Editing a minibinder against bacterial ribosomal protein uL18

Target, large ribosomal subunit protein uL18: MNKNQHKSNKRSRRRAQIRRSVVGGPERPRLAVYKSLNHIYAQVIDDLAGKTLLAASTRDKDLGADKTGNVAAAAAVGKRLADKAKAAGVSKVVFDRSGFRYHGRIKALADAARKGGLDF

Starting binder, 70 residues: GEEEEEEDEDRELIAFLNDLQALIRKIRRMKRGKVSKREVERDVEKLRKKYSPDRAEDFMEIFEEFMRQQ

Backbone model:
């Protein structure tokens, strides 16, 4: 590969990486997470089909959490999401923190989902 | 039974999150100059009235966060 092709490939790879970090497809759907003061929500989205494949949140009545706005509840959502993903045959996702910082409840959800078997 | 109630809860959550995704996409289009702020505000108000007060509060908090983001 000559110098001009090499430089073009580098720029193309950077743009493709940016797109992959925010877009999901059927083989690796997007795990999008959002939080409010008292709740956290997660959905797994096939962006090509425009379709949510599965979801979990602290509003789920059978989550077993006394409080919904803490790290423990977020971890429970992550575990439930991983269980739903396993049942649906989804093993790989691309994580979308939706502009929230990767710490606290967002991190707790992600860590629990990974522990439950989701690859991202 | 409990299975029917769980399926209804999942459908309600998915519908809520689909509305949220559609709104987030529109906010991003607004920030690119493709959609007016007034149009976004109309959509938000329509969705705010669609949901119970508790869900609407969460919806509005998430909406405001996305409006603040660069």
């Amino acid at each position: 590969m000559n110098k001009n092709q090499h430089k073009s490939n580098k720029r193309s790879r950077r743009r493709a990486q940016i797109r992959r970090s925010v877009v999901g497809g059927p083989e690796r759907p997007r795990l999008a997470v959002y939080k409010s003061l008292n709740h956290i929500y997660a959905q797994v989205i096939d962006d090509l089909a425009g379709k949510t494949l599965l979801a979990a949140s602290t509003r789920d009545k059978d989550l077993g959490a006394d409080k919904t706005g803490n790290v423990a509840a977020a971890a429970a959502v992550g575990k439930r999401l991983a269980d739903k993903a396993k049942a649906a045959g989804v093993s790989k996702v691309v994580f979308d923190r939706s502009g929230f910082r990767y710490h606290g409840r967002i991190k707790a959800l992600a860590d629990a989902a990974r522990k439950g078997g989701l690859d991202f | 039974g409990e299975e029917e109630e769980e399926e209804d809860e999942d459908r309600e959550l998915i519908a809520f999150l689909n509305d949220l995704q559609a709104l987030i996409r529109k906010i991003r289009r607004m920030k690119r100059g493709k959609v007016s702020k007034r149009e976004v505000e109309r959509d938000v108000e329509k969705l705010r009235k669609k949901y119970s007060p508790d869900r609407a509060e969460d919806f509005m908090e998430i909406f405001e966060e996305f409006m603040r983001q660069q």

The site is a sheet face on uL18 and its surrounding loops. Binder helix 1 lies across target Y34, Y41, Q43 and T52, while helix 3 shares the two tyrosines and reaches the loops carrying target S36, R59 and F100. All structures and binding outcomes here are computed predictions, and none comes from an experiment.

Each design is made from, and compared with, the best so far, called the parent. Residues belong to the binder unless marked as the target's.

1. L17A + D54E + R55H. L17 sits against target Y34, Y41 and Q43, while D54 and R55 both meet target R59. The design ranks lower. A17 reaches only target Q43, although E54 and H55 still contact target R59. Lost cover over the tyrosines may be responsible, but the three edits cannot be separated.

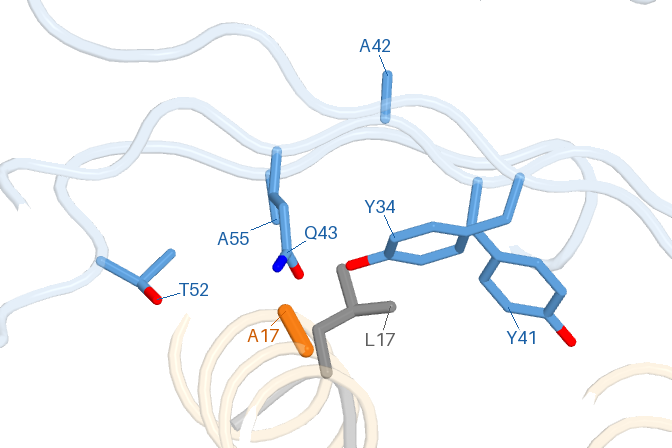
L17A near target Y34, Y41 and Q43, with the old side chain gray, the new one orange and target residues blue. Dashes in these pictures mark polar contacts in a single prediction; only those that persist from model to model count as bonds in the text.

2. E5D + L20R + D58S. E5 has no lasting contact, L20 rests on target Y34, and D58 hydrogen-bonds to target S36 and Y41 and pairs with target R59. The predicted effect is strongly negative, with no reliable placement of the binder. Serine lacks aspartate's charge and reach, and arginine brings charge to a hydrophobic contact, so either could be the cause.

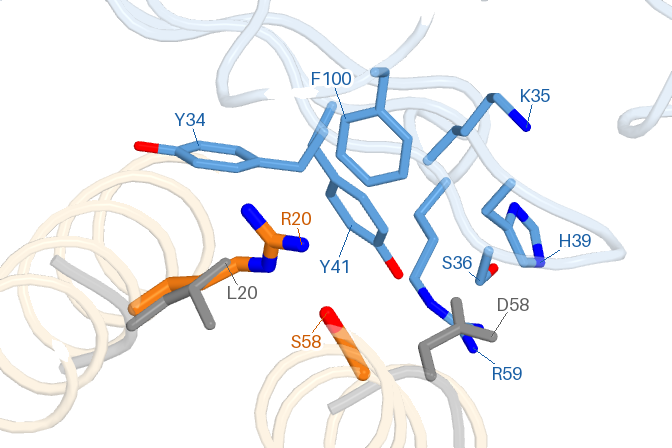
D58S and L20R laid onto the parent's pose, near target Y34, S36, Y41 and R59.

3. L13M + R25P + R55K. L13 nestles among target Y41, A55, A56 and S57, while R25 and R55 lie near target R30 and R59, respectively. The modelled interface deteriorates. M13 touches target Y41 and R59 but leaves the small residues, K55 stays against target R59, and P25 has no partner. Poorer fit at 13 and a proline disturbing helix 1 are both plausible costs.

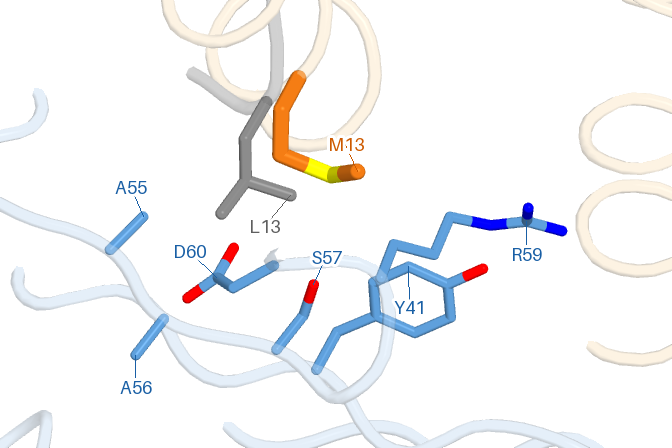
L13M among target Y41, A55, A56, S57 and R59.

4. A6, D21 and H65 come in as E6A + Q21D + E65H. E6 is near the like-charged target D62, Q21 hydrogen-bonds to target R30, Y34 and Q43, and E65 leans on target F100. The combination is predicted to be advantageous and becomes the parent. D21 forms a salt bridge with target R30, despite nearby target D47. H65 contacts target G99 and F100 and hydrogen-bonds to the backbone of target S98, while A6 only grazes target D62. Better charge matching and a closer fit to the loop may both contribute.

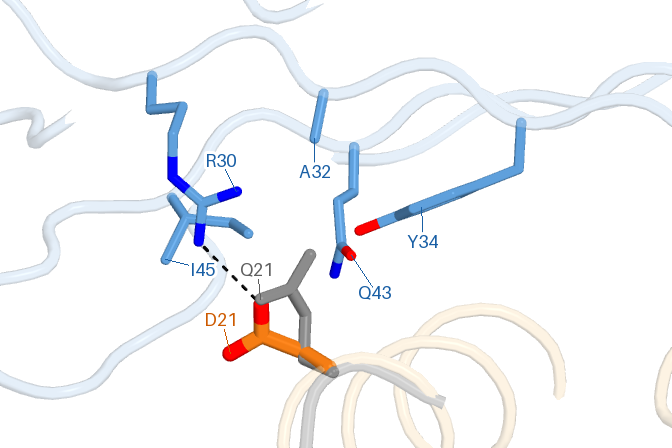
Q21D beside target R30, Y34, Q43 and I45.

5. I14K + D21F + I62D. I14 touches target T52, D21 pairs with target R30, and I62 lies against target Y34 and Y41. This design ranks far lower and yields no dependable pose. Likely liabilities are the removal of a salt-bridging group and the expense of burying charges where two isoleucines sit in the parent.

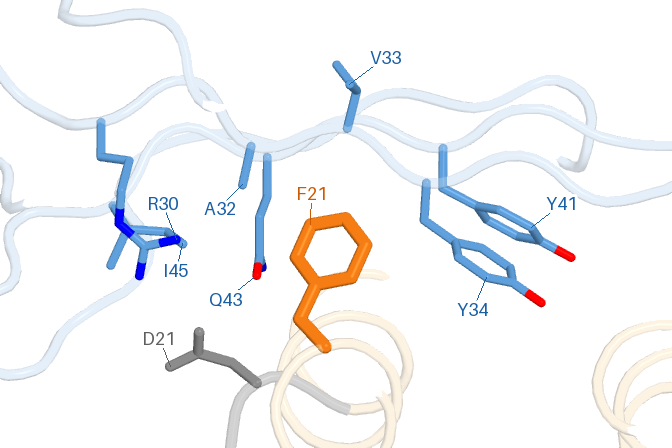
D21F near target R30, Y34, Q43 and I45.

6. E5D + H65L + Q69N. E5 has no stable partner, whereas H65 and Q69 both hydrogen-bond to the backbone of target S98. The edits are predicted to be very damaging. L65 keeps only target F100, N69 loses contact, and D5 makes none. L17 and I62 also come off target Y34. Leucine's side chain cannot hydrogen-bond and asparagine is shorter than glutamine, which probably loosens the hold on this loop.

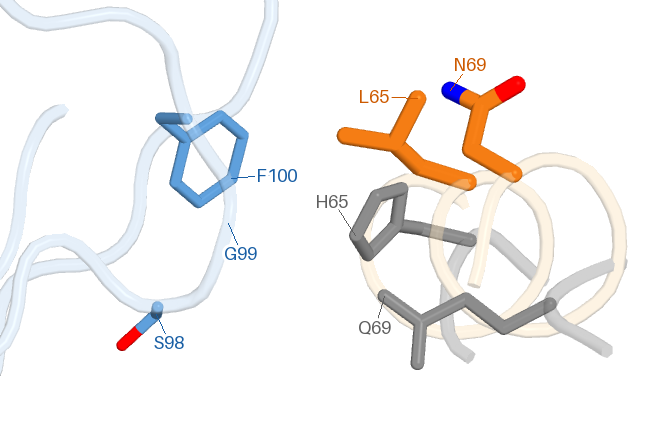
H65L and Q69N by target S98, G99 and F100.

7. F16L + L17F + D54Q. F16 and L17 share target Y41, L17 also meets target Y34 and Q43, and the backbone of D54 bonds to target R59. The modelled interface deteriorates sharply. Q54 keeps that bond, but L16 loses contact and F17 settles on target Y41, Q43 and A55. L13 parts from target Y41, A55 and A56, suggesting that the new ring crowds it out.

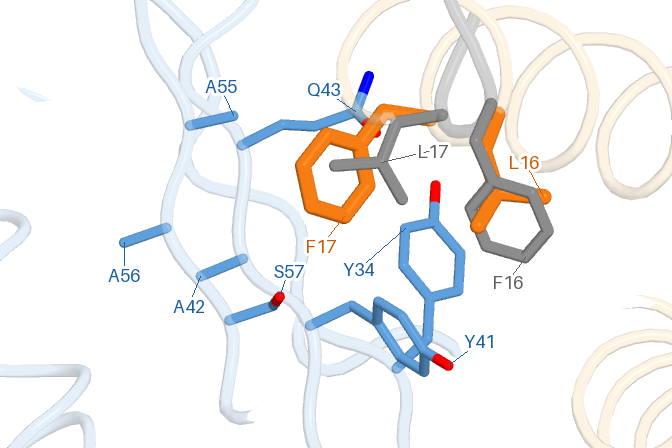
L17F and F16L near target Y34, Y41, Q43 and A55.

8. A6Y + D58V + E61M. A6 brushes target D62, D58 engages target S36, H39, Y41 and R59, and E61 hydrogen-bonds to the backbone of target L37. The predicted effect is heavily negative. The binder adopts a different pose, with V58 and M61 on target R28 and V94 and Y6 unengaged. The two acids may help set the binder's position through directional bonds that hydrophobic side chains cannot make.

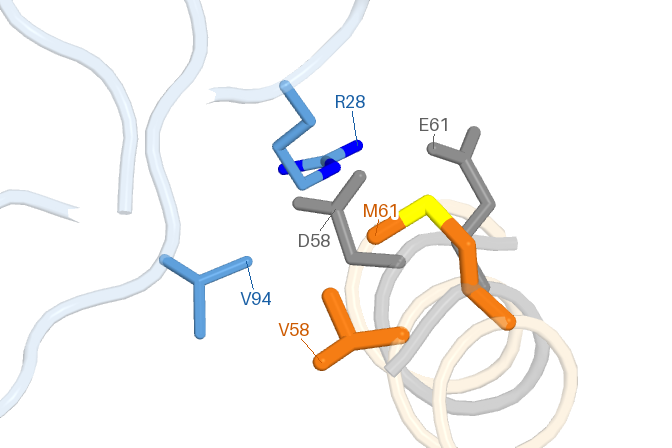
D58V and E61M by target R28 and V94, with the old binder laid onto the new pose.

9. L13Y + F66Y + Q69T. L13 occupies the patch around target Y41 and A55, F66 touches target Y34 and S98, and Q69 bonds to the latter's backbone. The result ranks well below the parent. Y13 trades packing for hydrogen bonds to target S57 and D60. Y66 leaves target Y34, bonding to target S98 and touching target F100, while T69 disengages. The salt bridge from D10 to target K84 also goes. The new hydrogen bonds apparently do not repay these losses.

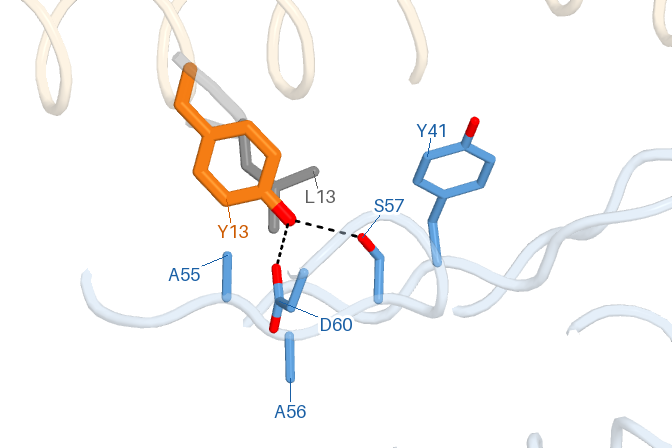
L13Y among target Y41, A55, S57 and D60.

10. A6D + L20I + E61W. A6 skims target D62, L20 covers target Y34, and E61 meets target S36 and L37. This set is predicted to be highly damaging. D6 restores a like-charge pairing, and W61 lies along target K35, S36 and L37 without the hydrogen bond to their backbone. I20 keeps target Y34, but L17 and I62 lose it, perhaps because the altered side chains shift the helices.

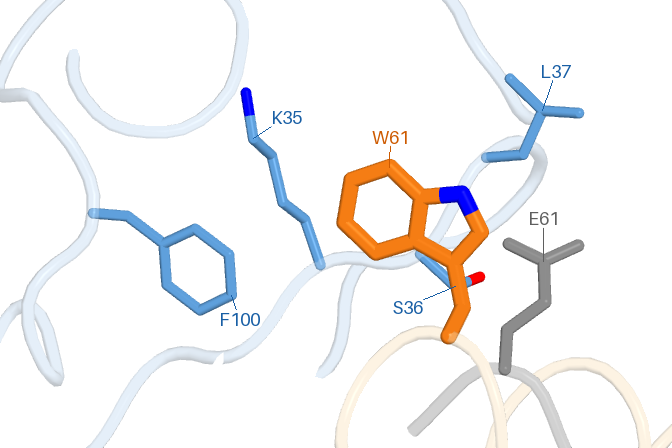
E61W alongside target K35, S36 and L37.

11. I14V + L17A + N18H. I14 and N18 contact target T52, and L17 spans target Y34, Y41 and Q43. The modelled interface improves, and all three edits pass into the new parent. V14 touches target T52 and L54, the backbones of A17 and H18 hydrogen-bond to target Q43, and H18 also bonds to target T52. D21 gains a bond to target Y34, and R28 one to target S98. Smaller side chains may let helix 1 sit closer to the sheet. L17A also appears in the lower-ranked design 1, so the accompanying edits seem to matter.

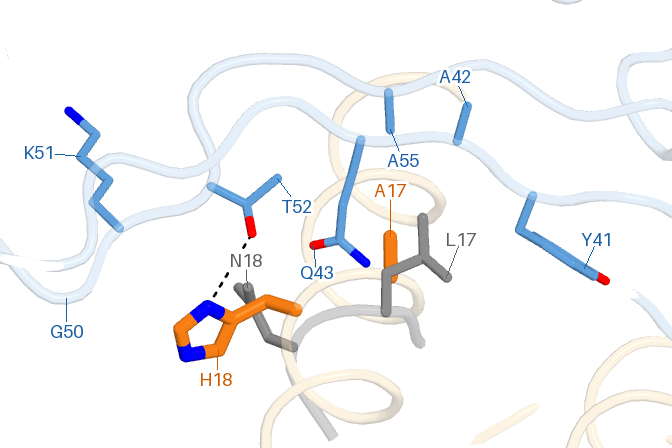
L17A and N18H near target Y41, Q43 and T52.

12. D10N + R28Q + I62V. D10 pairs with target K84, R28 bonds to the backbone of target S98, and I62 fits against target Y34, K35 and S36. The design ranks much lower. N10 makes a hydrogen bond in place of the salt bridge, Q28 just reaches target S21, and V62 hardly meets target Y34 and K35. Even one missing carbon at 62 may matter, though the two lost charges could too.

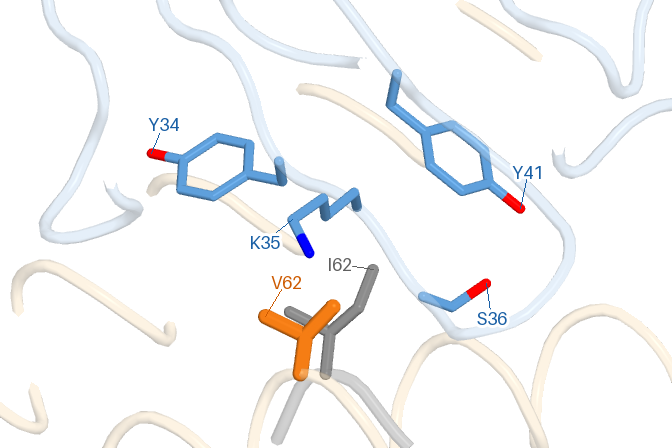
I62V beside target Y34, K35 and S36.

13. D10E + I24V + R28Y. D10, I24 and R28 contact target K84, Y34 and S98, respectively. These edits are predicted to be tolerated, ranking about level, and the parent stays. E10 and V24 preserve their contacts, while Y28 moves to target R19 and R20. The bond from R28 therefore looks replaceable.

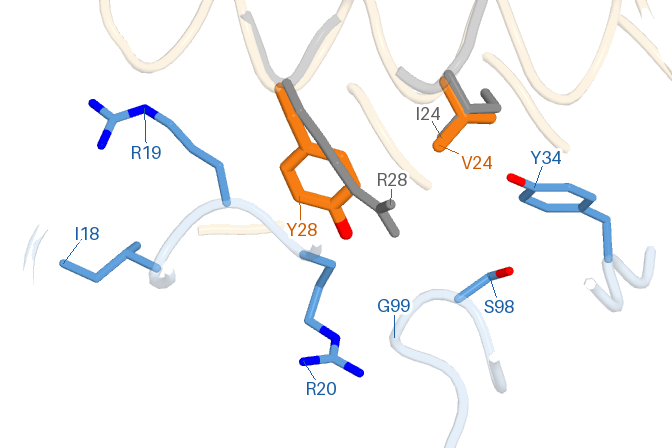
R28Y and I24V with target R19, R20, Y34 and S98.

14. V14L + R55K + I62M. V14 rests on target T52 and L54, R55 grazes target Y41, and I62 adjoins target Y34, K35 and S36. A large negative effect is predicted. L14 keeps its partners, K55 touches target R59, and M62 exchanges target S36 for target Y41. Meanwhile L13 loses that tyrosine and H18 its bond to target T52. The longer side chains at 14 and 62 may be displacing their neighbours.

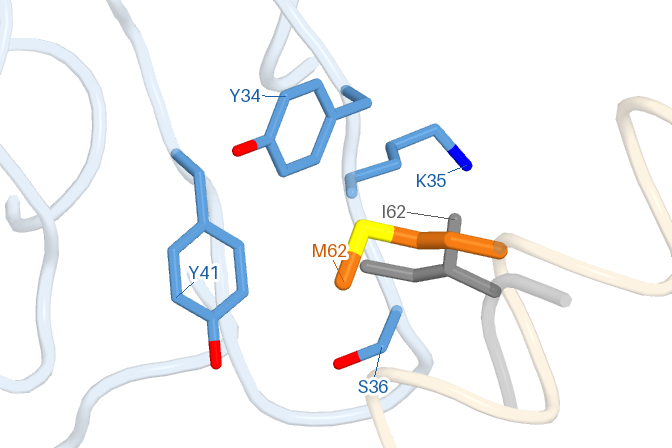
I62M among target Y34, K35, S36 and Y41.

15. F16Y + D58Y + E61Y. F16 touches target Y41, D58 holds target H39, Y41 and R59, and E61 lies on target S36 and L37. The design falls far below the parent, and its pose is too uncertain to read contacts from. Replacing both acids with bulky rings probably overfills this polar edge and removes useful charge.

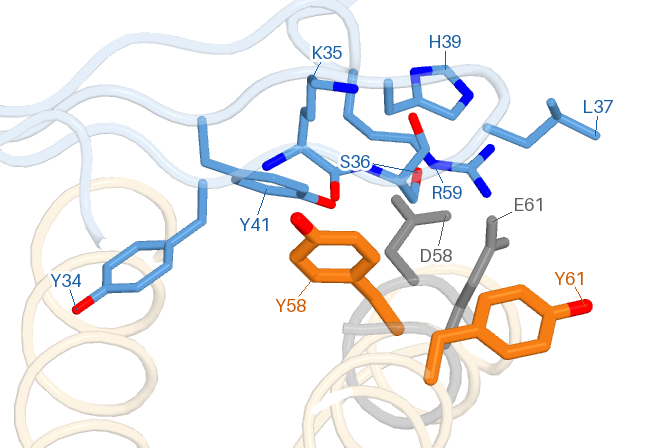
D58Y and E61Y laid onto the parent's pose, near target S36, L37, H39, Y41 and R59.

16. I24M + D54T + I62T. Both isoleucines contact target Y34, and D54 forms a salt bridge with target R59. The edits are predicted to be severely damaging, leaving no trustworthy pose. The smaller, more polar T62 is a reasonable suspect, since every replacement of I62 so far accompanies a steep drop, though never as a lone edit.

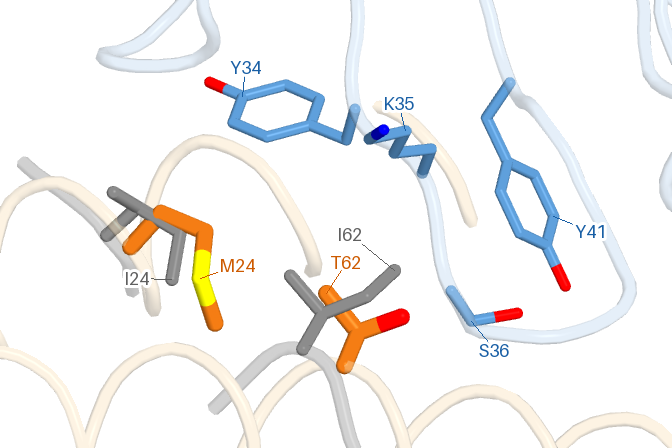
I62T and I24M near target Y34, K35 and S36.

17. D21A + D58E + E61R. D21 pairs with target R30, D58 pairs with target R59, and E61 bonds to the backbone of target L37. The ranking is far lower, with no convincing complex. Removing two acids and adding an arginine likely suits this basic site poorly. E58 retains its charge but may be too long for the local hydrogen bonds.

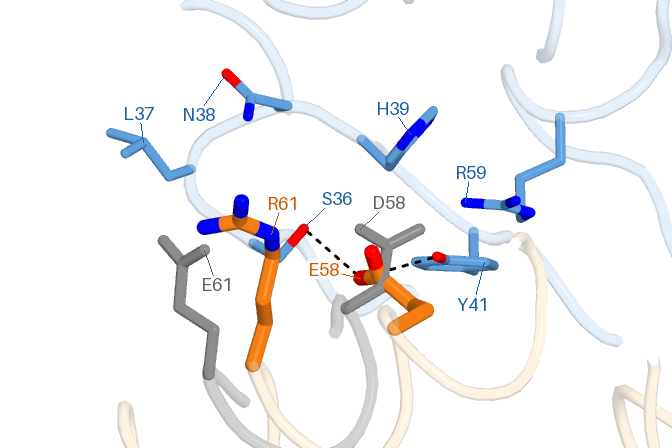
D58E and E61R by target S36, L37, H39 and R59.

18. V14I + H18N + D54E. V14 touches target T52 and L54, H18 bonds to target Q43 and T52, and D54 pairs with target R59. The modelled interface deteriorates greatly. I14 keeps the same partners, N18 holds target T52 but not target Q43, and E54 contacts target R59 without a salt bridge. These modest changes do not fully explain the drop. As in design 1, A17 is combined with I14, N18 and E54, hinting that it needs V14 or H18, or that E54 is costly.

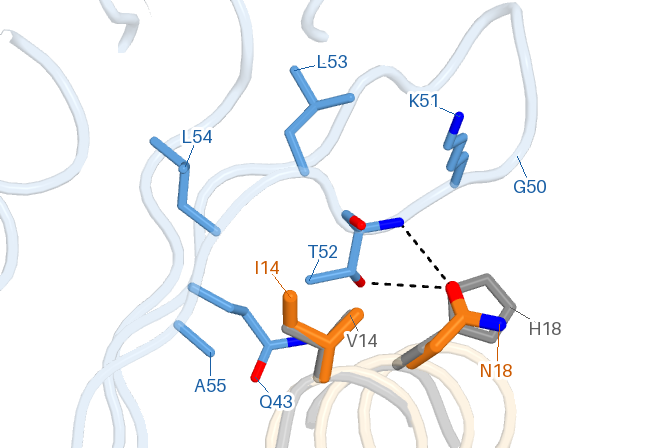
H18N and V14I near target Q43, T52 and L54.

19. I24V + D54H + R55Y. I24 lies on target Y34, D54 engages target R59, and R55 lightly touches target Y41. The predicted effect is about neutral, so the parent is kept. V24 holds its contact, H54 retains the backbone bond and packing without the salt bridge, and Y55 lies against target Y41 and R59. Either that salt bridge is dispensable or the tyrosine compensates for it.

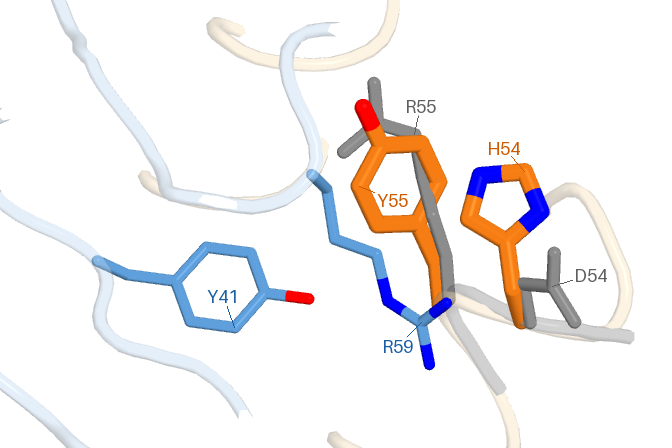
D54H and R55Y beside target Y41 and R59.

The best overall is design 11, which carries E6A + I14V + L17A + N18H + Q21D + E65H. It ranks far higher than the start and has a confidently predicted interface.

Final sequence: GEEEEAEDEDRELVAFAHDLDALIRKIRRMKRGKVSKREVERDVEKLRKKYSPDRAEDFMEIFEHFMRQQ

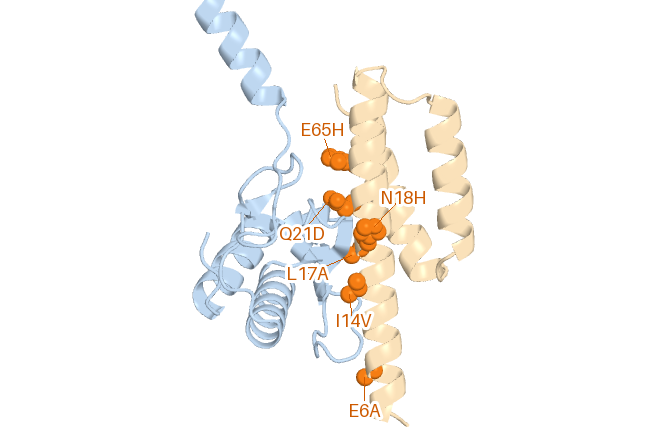
The final complex, with the target pale blue, the binder pale orange and side chains that differ from the start as orange spheres.

Because the edits come in threes, preferences at single positions are inferences. The predictions favor hydrophobic cover over target Y34 and Y41 from L13, F16, L20, I62 and F66, with isoleucine or valine at 24. Near target Q43 and T52, they favor small V14 and A17 together with H18. Around this core they favor acids at 10, 21 and 58, facing target K84, R30 and R59, along with E61 for the backbone of target L37 and H65 beside target F100.

Position 10 accepts either acid, and 28, 54 and 55 accept some substitutions. The predictions disfavor charges or bulkier side chains in the core, a change of shape at 62, proline within helix 1, and replacement of D58 or E61.